Q: The target is the chaperone NapD from Betaproteobacteria, possibly a single domain of it: MNISGVVVRCRPDQSCHVQTALAAMEGVEVHAASEDGHLVVTIDREGSRDAADTYVALHDIDSVLSVSLVYAYDDAGDDIPGLFNKETQS

The starting design is a 67-residue minibinder: SREEAVELLLQLLAYVAAHAKLRERGASAGVLRNPRDKALRTIRRIEATPGLTPEDIRMKNDGRRAV

Folding the sequences together gives this model.
């Protein structure tokens, strides 16, 4: 399993549109939304490749300004340099 | 600053949400400890952030699920 905690920043006036787009993506769930356009999101995918593809795809959503990875966990045991590893933290 | 506090609160929510998903997927107590400890550390940083009032901290804690 691969579980990521992500903060998505979008244009505040497009928050509902962005939330709808996020909810349509496999393994993506919106947990909170602020008035200034910050969205708390989780990515829950079975494999690291699918999780990486999903994370990259977040940037393609219209009105998304930035995507920040806050937390990631992967139990696959594979080393995935530079994208998702258990050392990605602030 | 207020911007710093907001950023920490967003990080806290992301840790809590990740912890909830891991628990839903049946992660062991050992696995759950990491996002929990990160969440707790983030709370301490929020409490140490200048410009927050005890009321601001209380309100955020009341709205946060147990970690």
């Amino acid at each position: 399993m691969n579980i990521s905690g992500v903060v998505v920043r979008c244009r505040p006036d497009q928050s509902c549109h962005v939330q709808t787009a996020l909810a349509a993506m496999e393994g993506v769930e919106v947990h909170a939304a602020s008035e200034d356009g910050h969205l708390v999101v989780t990515i829950d995918r079975e494999g690291s490749r699918d999780a990486a593809d999903t994370y990259v795809a977040l940037h393609d959503i219209d009105s998304v300004l930035s995507v920040s990875l806050v937390y990631a966990y992967d139990d696959a045991g594979d080393d995935i340099p530079g994208l998702f590893n258990k050392e990605t933290q602030s | 600053s207020r911007e710093e506090a907001v950023e920490l609160l967003l990080q806290l929510l992301a840790y809590v949400a990740a912890h909830a998903k891991l628990r839903e997927r049946g992660a062991s107590a050992g696995v759950l400890r990491n996002p929990r400890d990160k969440a707790l550390r983030t709370i301490r940083r929020i409490e140490a952030t200048p410009g927050l009032t005890p009321e601001d901290i209380r309100m955020k804690n009341d709205g946060r699920r147990a970690v």

How does it sit on the target?

A: All structures and binding outcomes here are computer predictions, not measurements. The binder's first helix lies across NapD's strands. Binder L10 meets target V7 and H38, binder A14 sits over target G5 and V70, and binder Y15 and A18 reach target Y71. Further along, binder L22 rests against target M1, I3 and Y73, while binder K21 and R25 form salt bridges with target E29 and D44, respectively. The second helix adds contacts with target Y71 and Y73.

Q: With that as the parent sequence, how do the binder mutations L10→W + Y15→L + L22→F affect binding?

A: Predicted binding suffers. W10 adds target S34 and V40 and a hydrogen bond to target H38, L15 keeps the tyrosine's partners, and F22 adds target Y71. The pose shifts, with binder E7 gaining a hydrogen bond to target H38 and binder A18 leaving target Y71. The new side chains may fit only by displacing the helix.

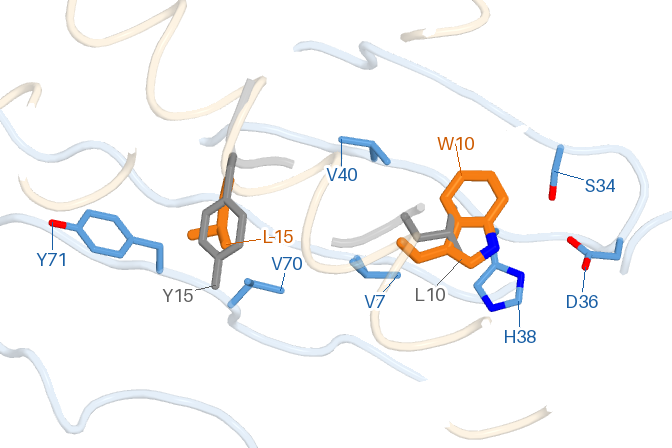
L10→W and Y15→L, with old side chains in gray, new ones in orange and target residues, including V7, H38, V70 and Y71, in blue. These views use one predicted model apiece and draw its polar contacts as dashes; the text goes by what most predictions agree on, which may be fewer bonds.

Q: Does L10→W + Y15→I weaken or strengthen the grip?

A: It strengthens the predicted grip, and this mutant becomes the parent sequence. W10 keeps target V7 and H38 and extends to S34 and V40, while binder E7 gains a hydrogen bond to target H38. I15 retains target V70 but loses Y71. The broad indole ring plausibly covers the strands better than leucine, though neither mutation is tested alone.

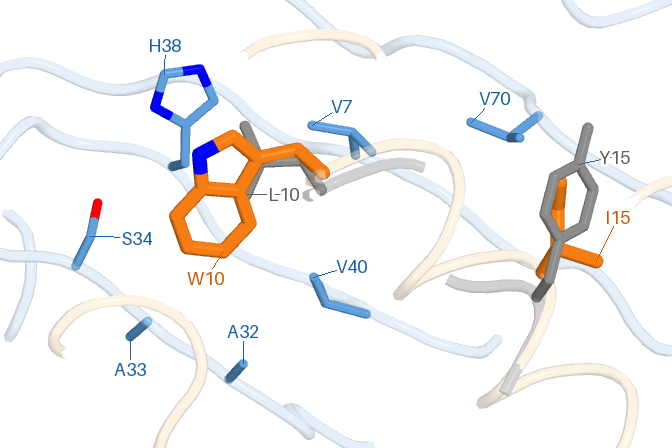
L10→W and Y15→I beside target V7, S34, H38, V40 and V70.

Q: Does the I15→L + A27→L + V67→H mutant still hold on as well?

A: No, it is predicted to hold less well. L15 adds target Y71 to V70. In the binder's loop, A27 only grazes target M1, whereas L27 lies against both M1 and Y73. Binder position 67 has no lasting contact either way. These contacts do not explain the decline.

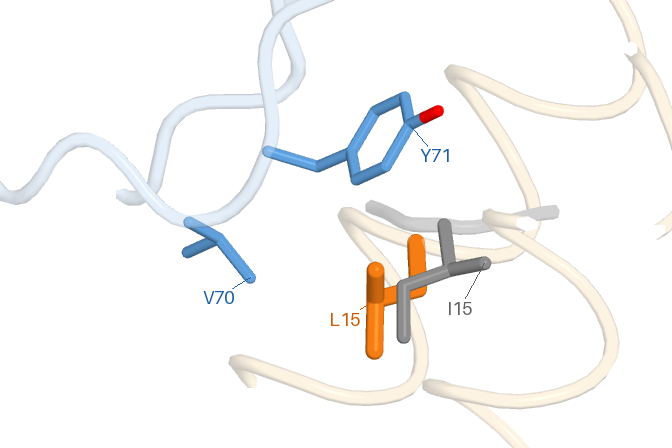
I15→L beside target V70 and Y71.

Q: Does W10→Y + A27→L + N34→Y make a better binder?

A: No, a worse one in the predictions. Y10 makes a hydrogen bond to target S34 but loses the tryptophan's contact with target V40. L27 again meets target M1 and Y73, and Y34 trades a glancing touch on target Y71 for contact with E87. Less cover over the nonpolar valine could matter, but the recurring L27 is also suspect.

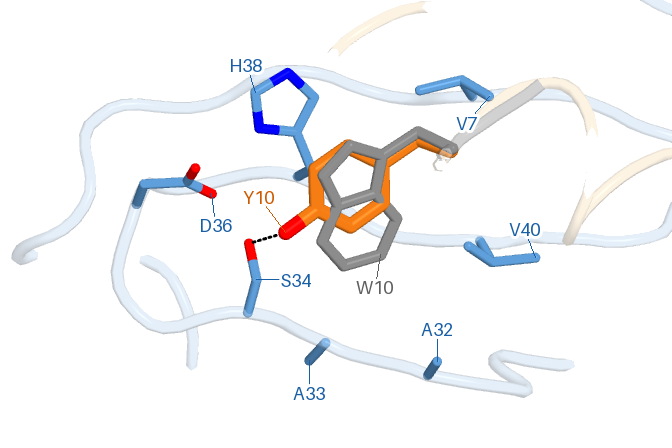
W10→Y among target V7, S34, H38 and V40.

Q: Which binds more strongly, W10→Y + Q11→M + P35→Y or the parent sequence?

A: The parent sequence, by a large predicted margin. There, binder W10 covers the patch around target V7 and V40, binder Q11 touches target V70, and binder P35 meets target Y71. The mutant cannot be placed reliably, so its contacts are unknown. Tyrosine may be too bulky for the compact proline's place.

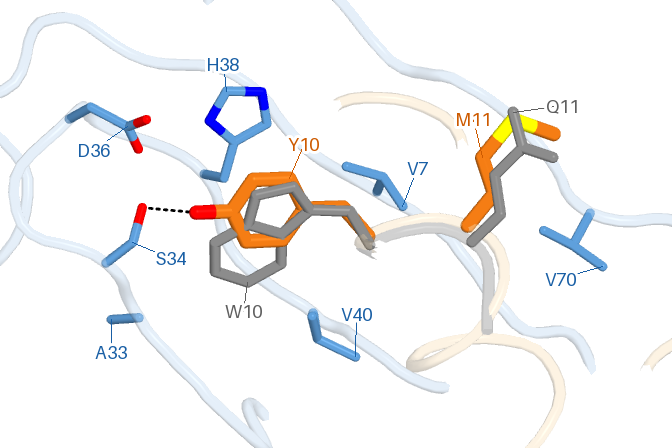
W10→Y and Q11→M with target V7, H38, V40 and V70.

Q: What is the effect of W10→N + A27→F + K38→F?

A: Computed binding suffers badly, and no dependable pose emerges. Small, polar asparagine is unlikely to replace tryptophan's nonpolar surface. The phenylalanines also add rings where the parent's A27 skims target M1 and its K38 lies against target V70 and Y71, so the blame cannot be assigned.

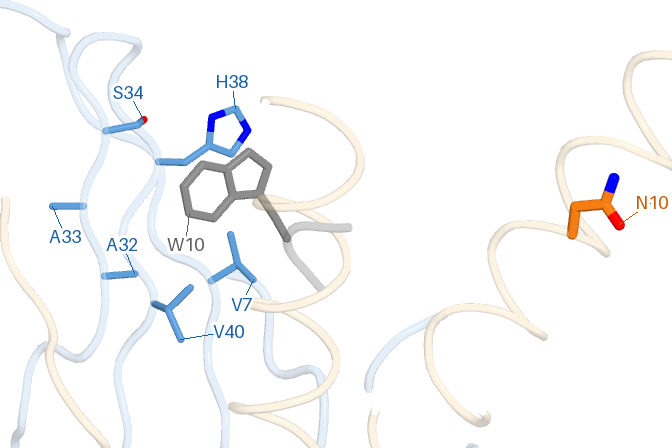
W10→N, overlaid on the parent's pose, near target V7, S34, H38 and V40.

Q: Is the grip weaker or stronger with A18→K + R45→D?

A: It is expected to be much weaker. In the parent sequence, A18 nestles against target Y71, while R45 has no regular partner on NapD. The mutant's placement is uncertain, but a long, charged lysine may not fit the alanine's space. The charge reversal could also disturb the binder itself.

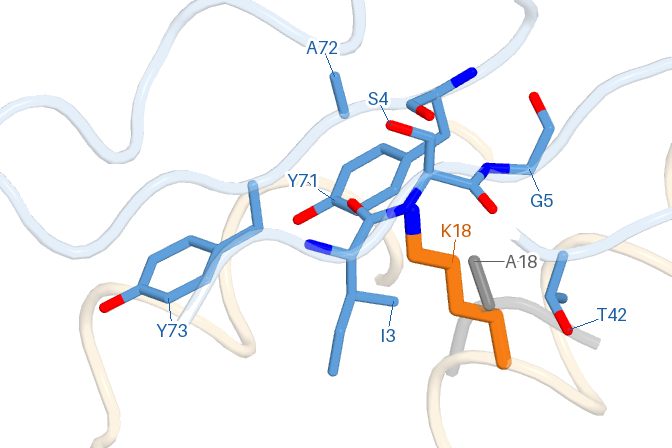
A18→K, overlaid on the parent's pose, near target I3, G5, Y71 and Y73.

Q: Does R65→Q + V67→N hold on as well as before?

A: Yes, about as well in the predictions, and the parent sequence stays. Binder R65 only brushes target H31, A32 and A33, and Q65 makes no sustained contact. Neither does valine or asparagine at 67, suggesting that this end of the binder contributes little.

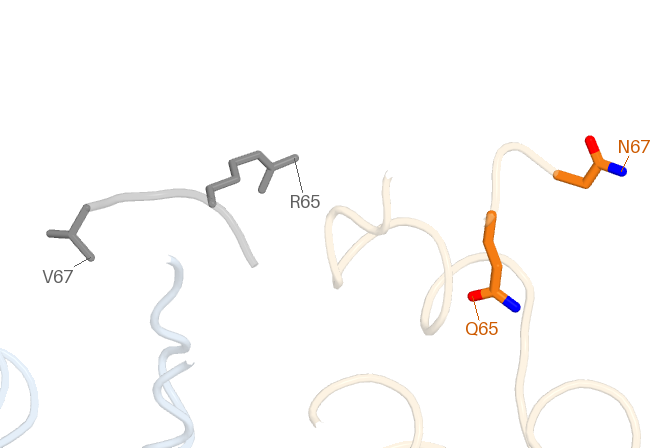
R65→Q and V67→N, with the parent overlaid on the mutant's pose and no target residue near enough to draw.

Q: Is the binder any better with W10→L + Q11→E + T49→I?

A: No, it is predicted to be far worse, with no trustworthy pose. It gives up the indole spanning target V7, S34, H38 and V40, puts a charge where binder Q11 meets target V70, and changes a loop residue outside the interface. Since the starting design docks with L10, that leucine alone is an incomplete explanation.

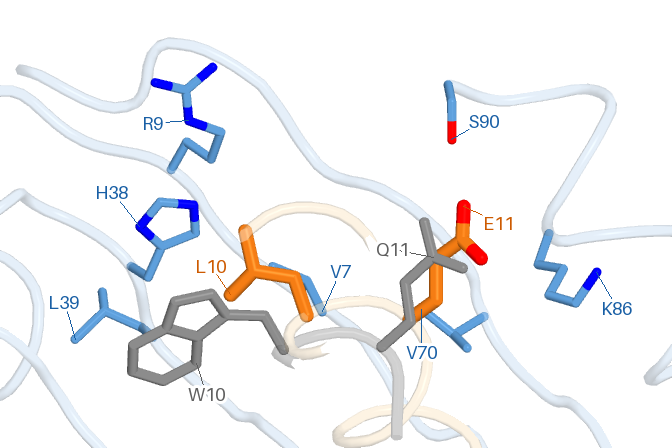
W10→L and Q11→E, overlaid on the parent's pose, near target V7, R9, H38 and V70.

Q: How does L22→S + R25→P rank against the parent sequence?

A: The parent is modelled to bind far more strongly. Its L22 contacts target I3 and Y73, and its R25 lies along target M1 and I3 while forming salt bridges with target D44 and E46. The mutant has no clear placement. Serine offers little nonpolar surface, and proline removes the charge and may break the helix, so either could be costly.

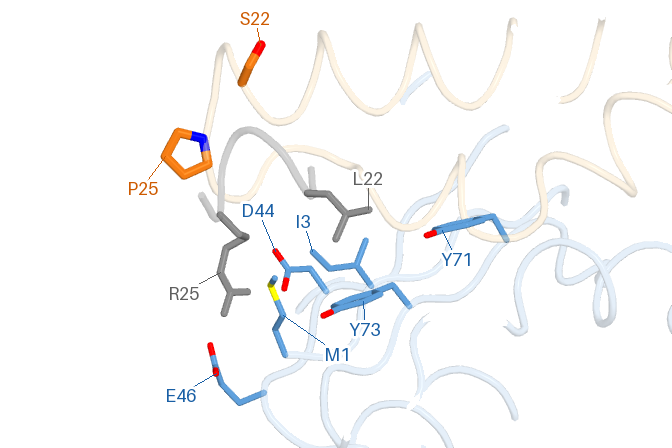
R25→P and L22→S, overlaid on the parent's pose, near target M1, I3, D44, E46 and Y73.

Q: What does L22→K + R41→K + D62→P do to binding?

A: Predicted binding falls sharply. K22 keeps the leucine's partners, target I3 and Y73, and adds a hydrogen bond to target Y71. Binder N34 gains both target tyrosines, but binder W10 loses target V7, and binder K21 loses target T42 and its salt bridge to D44. Binder positions 41 and 62 stay out of the interface. A charge may suit the leucine's nonpolar site poorly, or proline may disrupt the third helix.

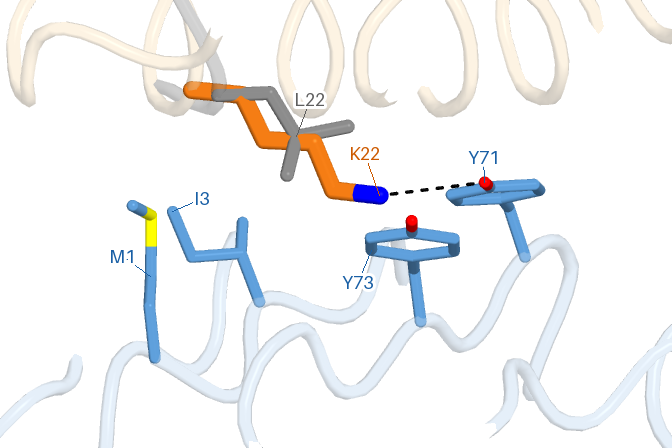
L22→K among target M1, I3, Y71 and Y73.

Q: Does R25→K + A27→I loosen or tighten the grip?

A: It loosens the computed grip. K25 preserves contact with target M1, I3 and D44 but loses the salt bridge to E46, perhaps because lysine spans two acids less readily than arginine. I27 settles against target M1 and Y73, which alanine scarcely reaches. Every mutant so far that enlarges A27 fares worse, though always alongside other mutations.

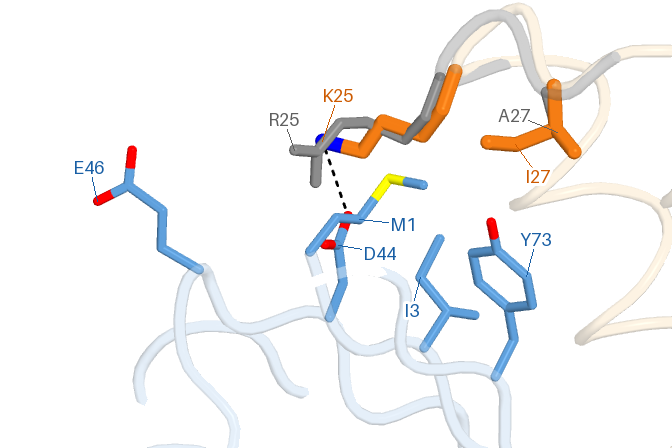
R25→K and A27→I beside target M1, I3, D44, E46 and Y73.

Q: Does the binder keep its hold with N34→Q + L40→Y?

A: Yes, the predicted hold is about the same, and neither mutation is carried forward. Binder N34 skims target Y71, and Q34 only skims Y71 and Y73. Binder position 40 has no persistent contact before or after, so the interface hardly changes.

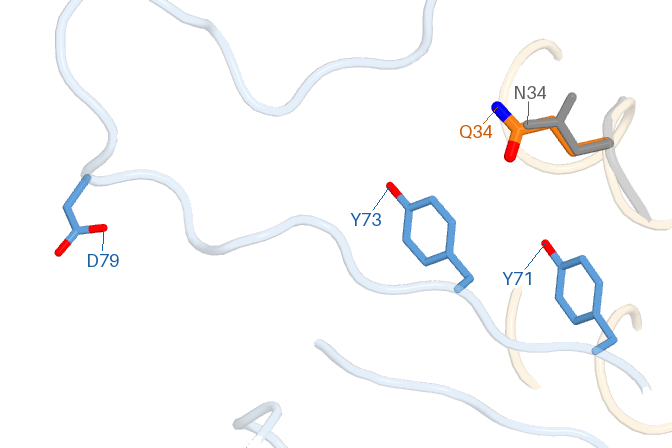
N34→Q near target Y71, Y73 and D79.

Q: Does I15→Y + G30→R + K60→M make a better binder?

A: Yes, a far better one by prediction, and it becomes the parent sequence. Y15 reaches target Y71 as well as V70. Binder position 30 remains outside the interface, and M60 gives up the lysine's salt bridge to target D36. Binder W10 now also touches target A32, A33 and L39, while binder E7 loses its packing against target H38 but keeps the hydrogen bond. Better seating of the tryptophan may explain the gain, and replacing glycine may steady the second helix, but no single mutation can take the credit.

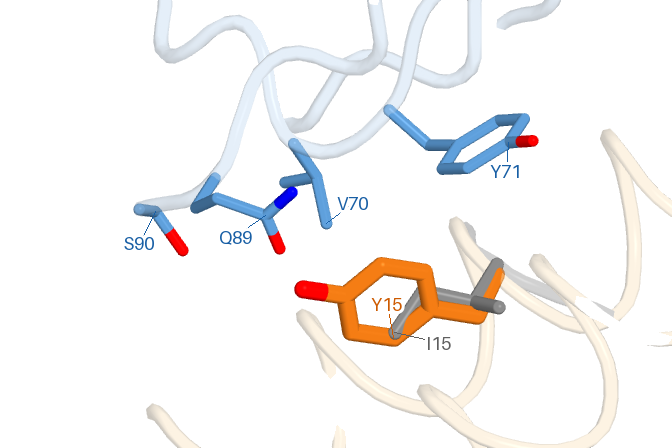
I15→Y near target V70, Y71, Q89 and S90.

Q: Between E7→Q + A14→I + K38→R and the parent sequence, which binds more strongly?

A: The parent, by a wide computed margin. Q7 loses the glutamate's salt bridge to target R9 and hydrogen bond to target H38. I14 adds target V6, V7 and V40 to the alanine's G5 and V70. R38 keeps the hydrogen bond to target Q89 and adds target Y71. Meanwhile, binder W10 loses target V7, A32 and A33. Branched isoleucine may crowd the tryptophan out of place, compounding the lost polar contacts.

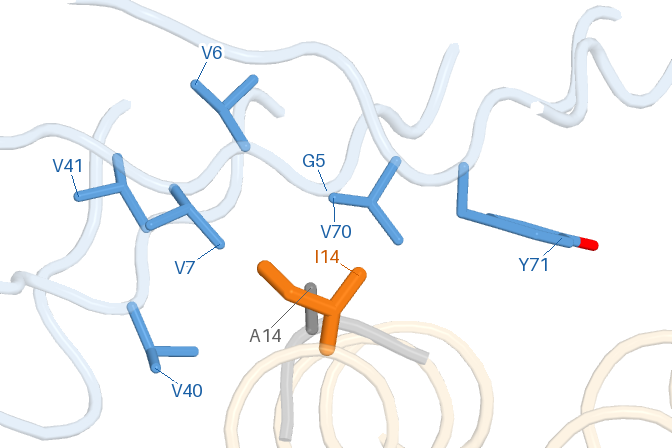
A14→I among target G5, V6, V7, V40 and V70.

Q: How would you characterise the effect of Q11→E + Y15→L + N34→S?

A: Predicted binding is essentially unaltered, so the parent sequence stays. E11 still meets target V70, and L15 still meets target V70 and Y71. S34 retains the hydrogen bond to target Y71 and leans on that ring instead of target E87. Binder W10 loses target L39 and binder K38 loses its hydrogen bond to target Q89, at no evident net cost. In this setting, position 15 apparently needs no aromatic ring.

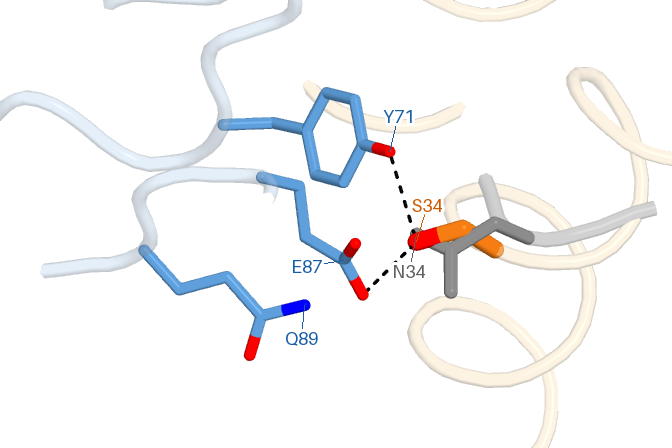
N34→S beside target Y71, E87 and Q89.

Q: Which design comes out best overall?

A: The one carrying L10→W + G30→R + K60→M, with position 15 back at its original tyrosine. It is predicted to bind far better than the start, with a confidently modelled interface: SREEAVELLWQLLAYVAAHAKLRERGASARVLRNPRDKALRTIRRIEATPGLTPEDIRMMNDGRRAV

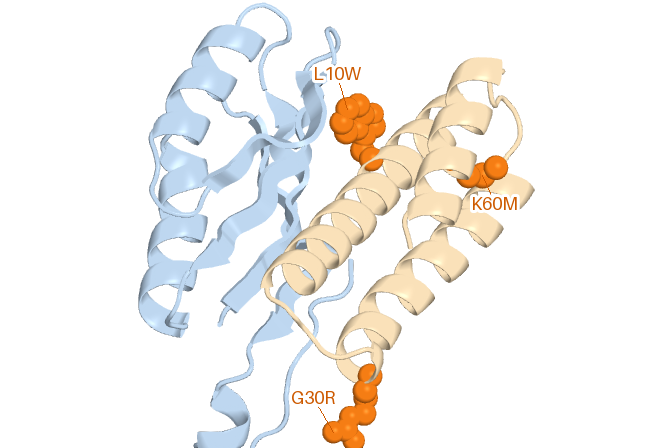
The final complex, with the target in pale blue, the binder in pale orange and side chains that differ from the start as orange spheres.

Q: What does this target want from a binder?

A: The predictions favor a first helix lying closely along NapD's strands. At one end, they favor tryptophan at binder position 10, spread over target V7, A32 to S34 and H38 to V40, with acidic binder E7 pairing with target R9 and H38. In the middle, they favor small alanines at binder positions 14 and 18, with tyrosine, or in one setting leucine, at 15 against target V70 and Y71. At the other end, they favor nonpolar binder L22 against target M1, I3 and Y73, and basic binder K21 and R25 facing target E29 and D44.

Binder positions 34, 40, 65 and 67 appear to tolerate some change. The predictions disfavor mutants that shrink W10, enlarge A14, A18 or A27, make L22 polar, or put new prolines in helices. Because the mutations all come in groups, each preference is an inference, and added contacts alone do not ensure better predicted binding.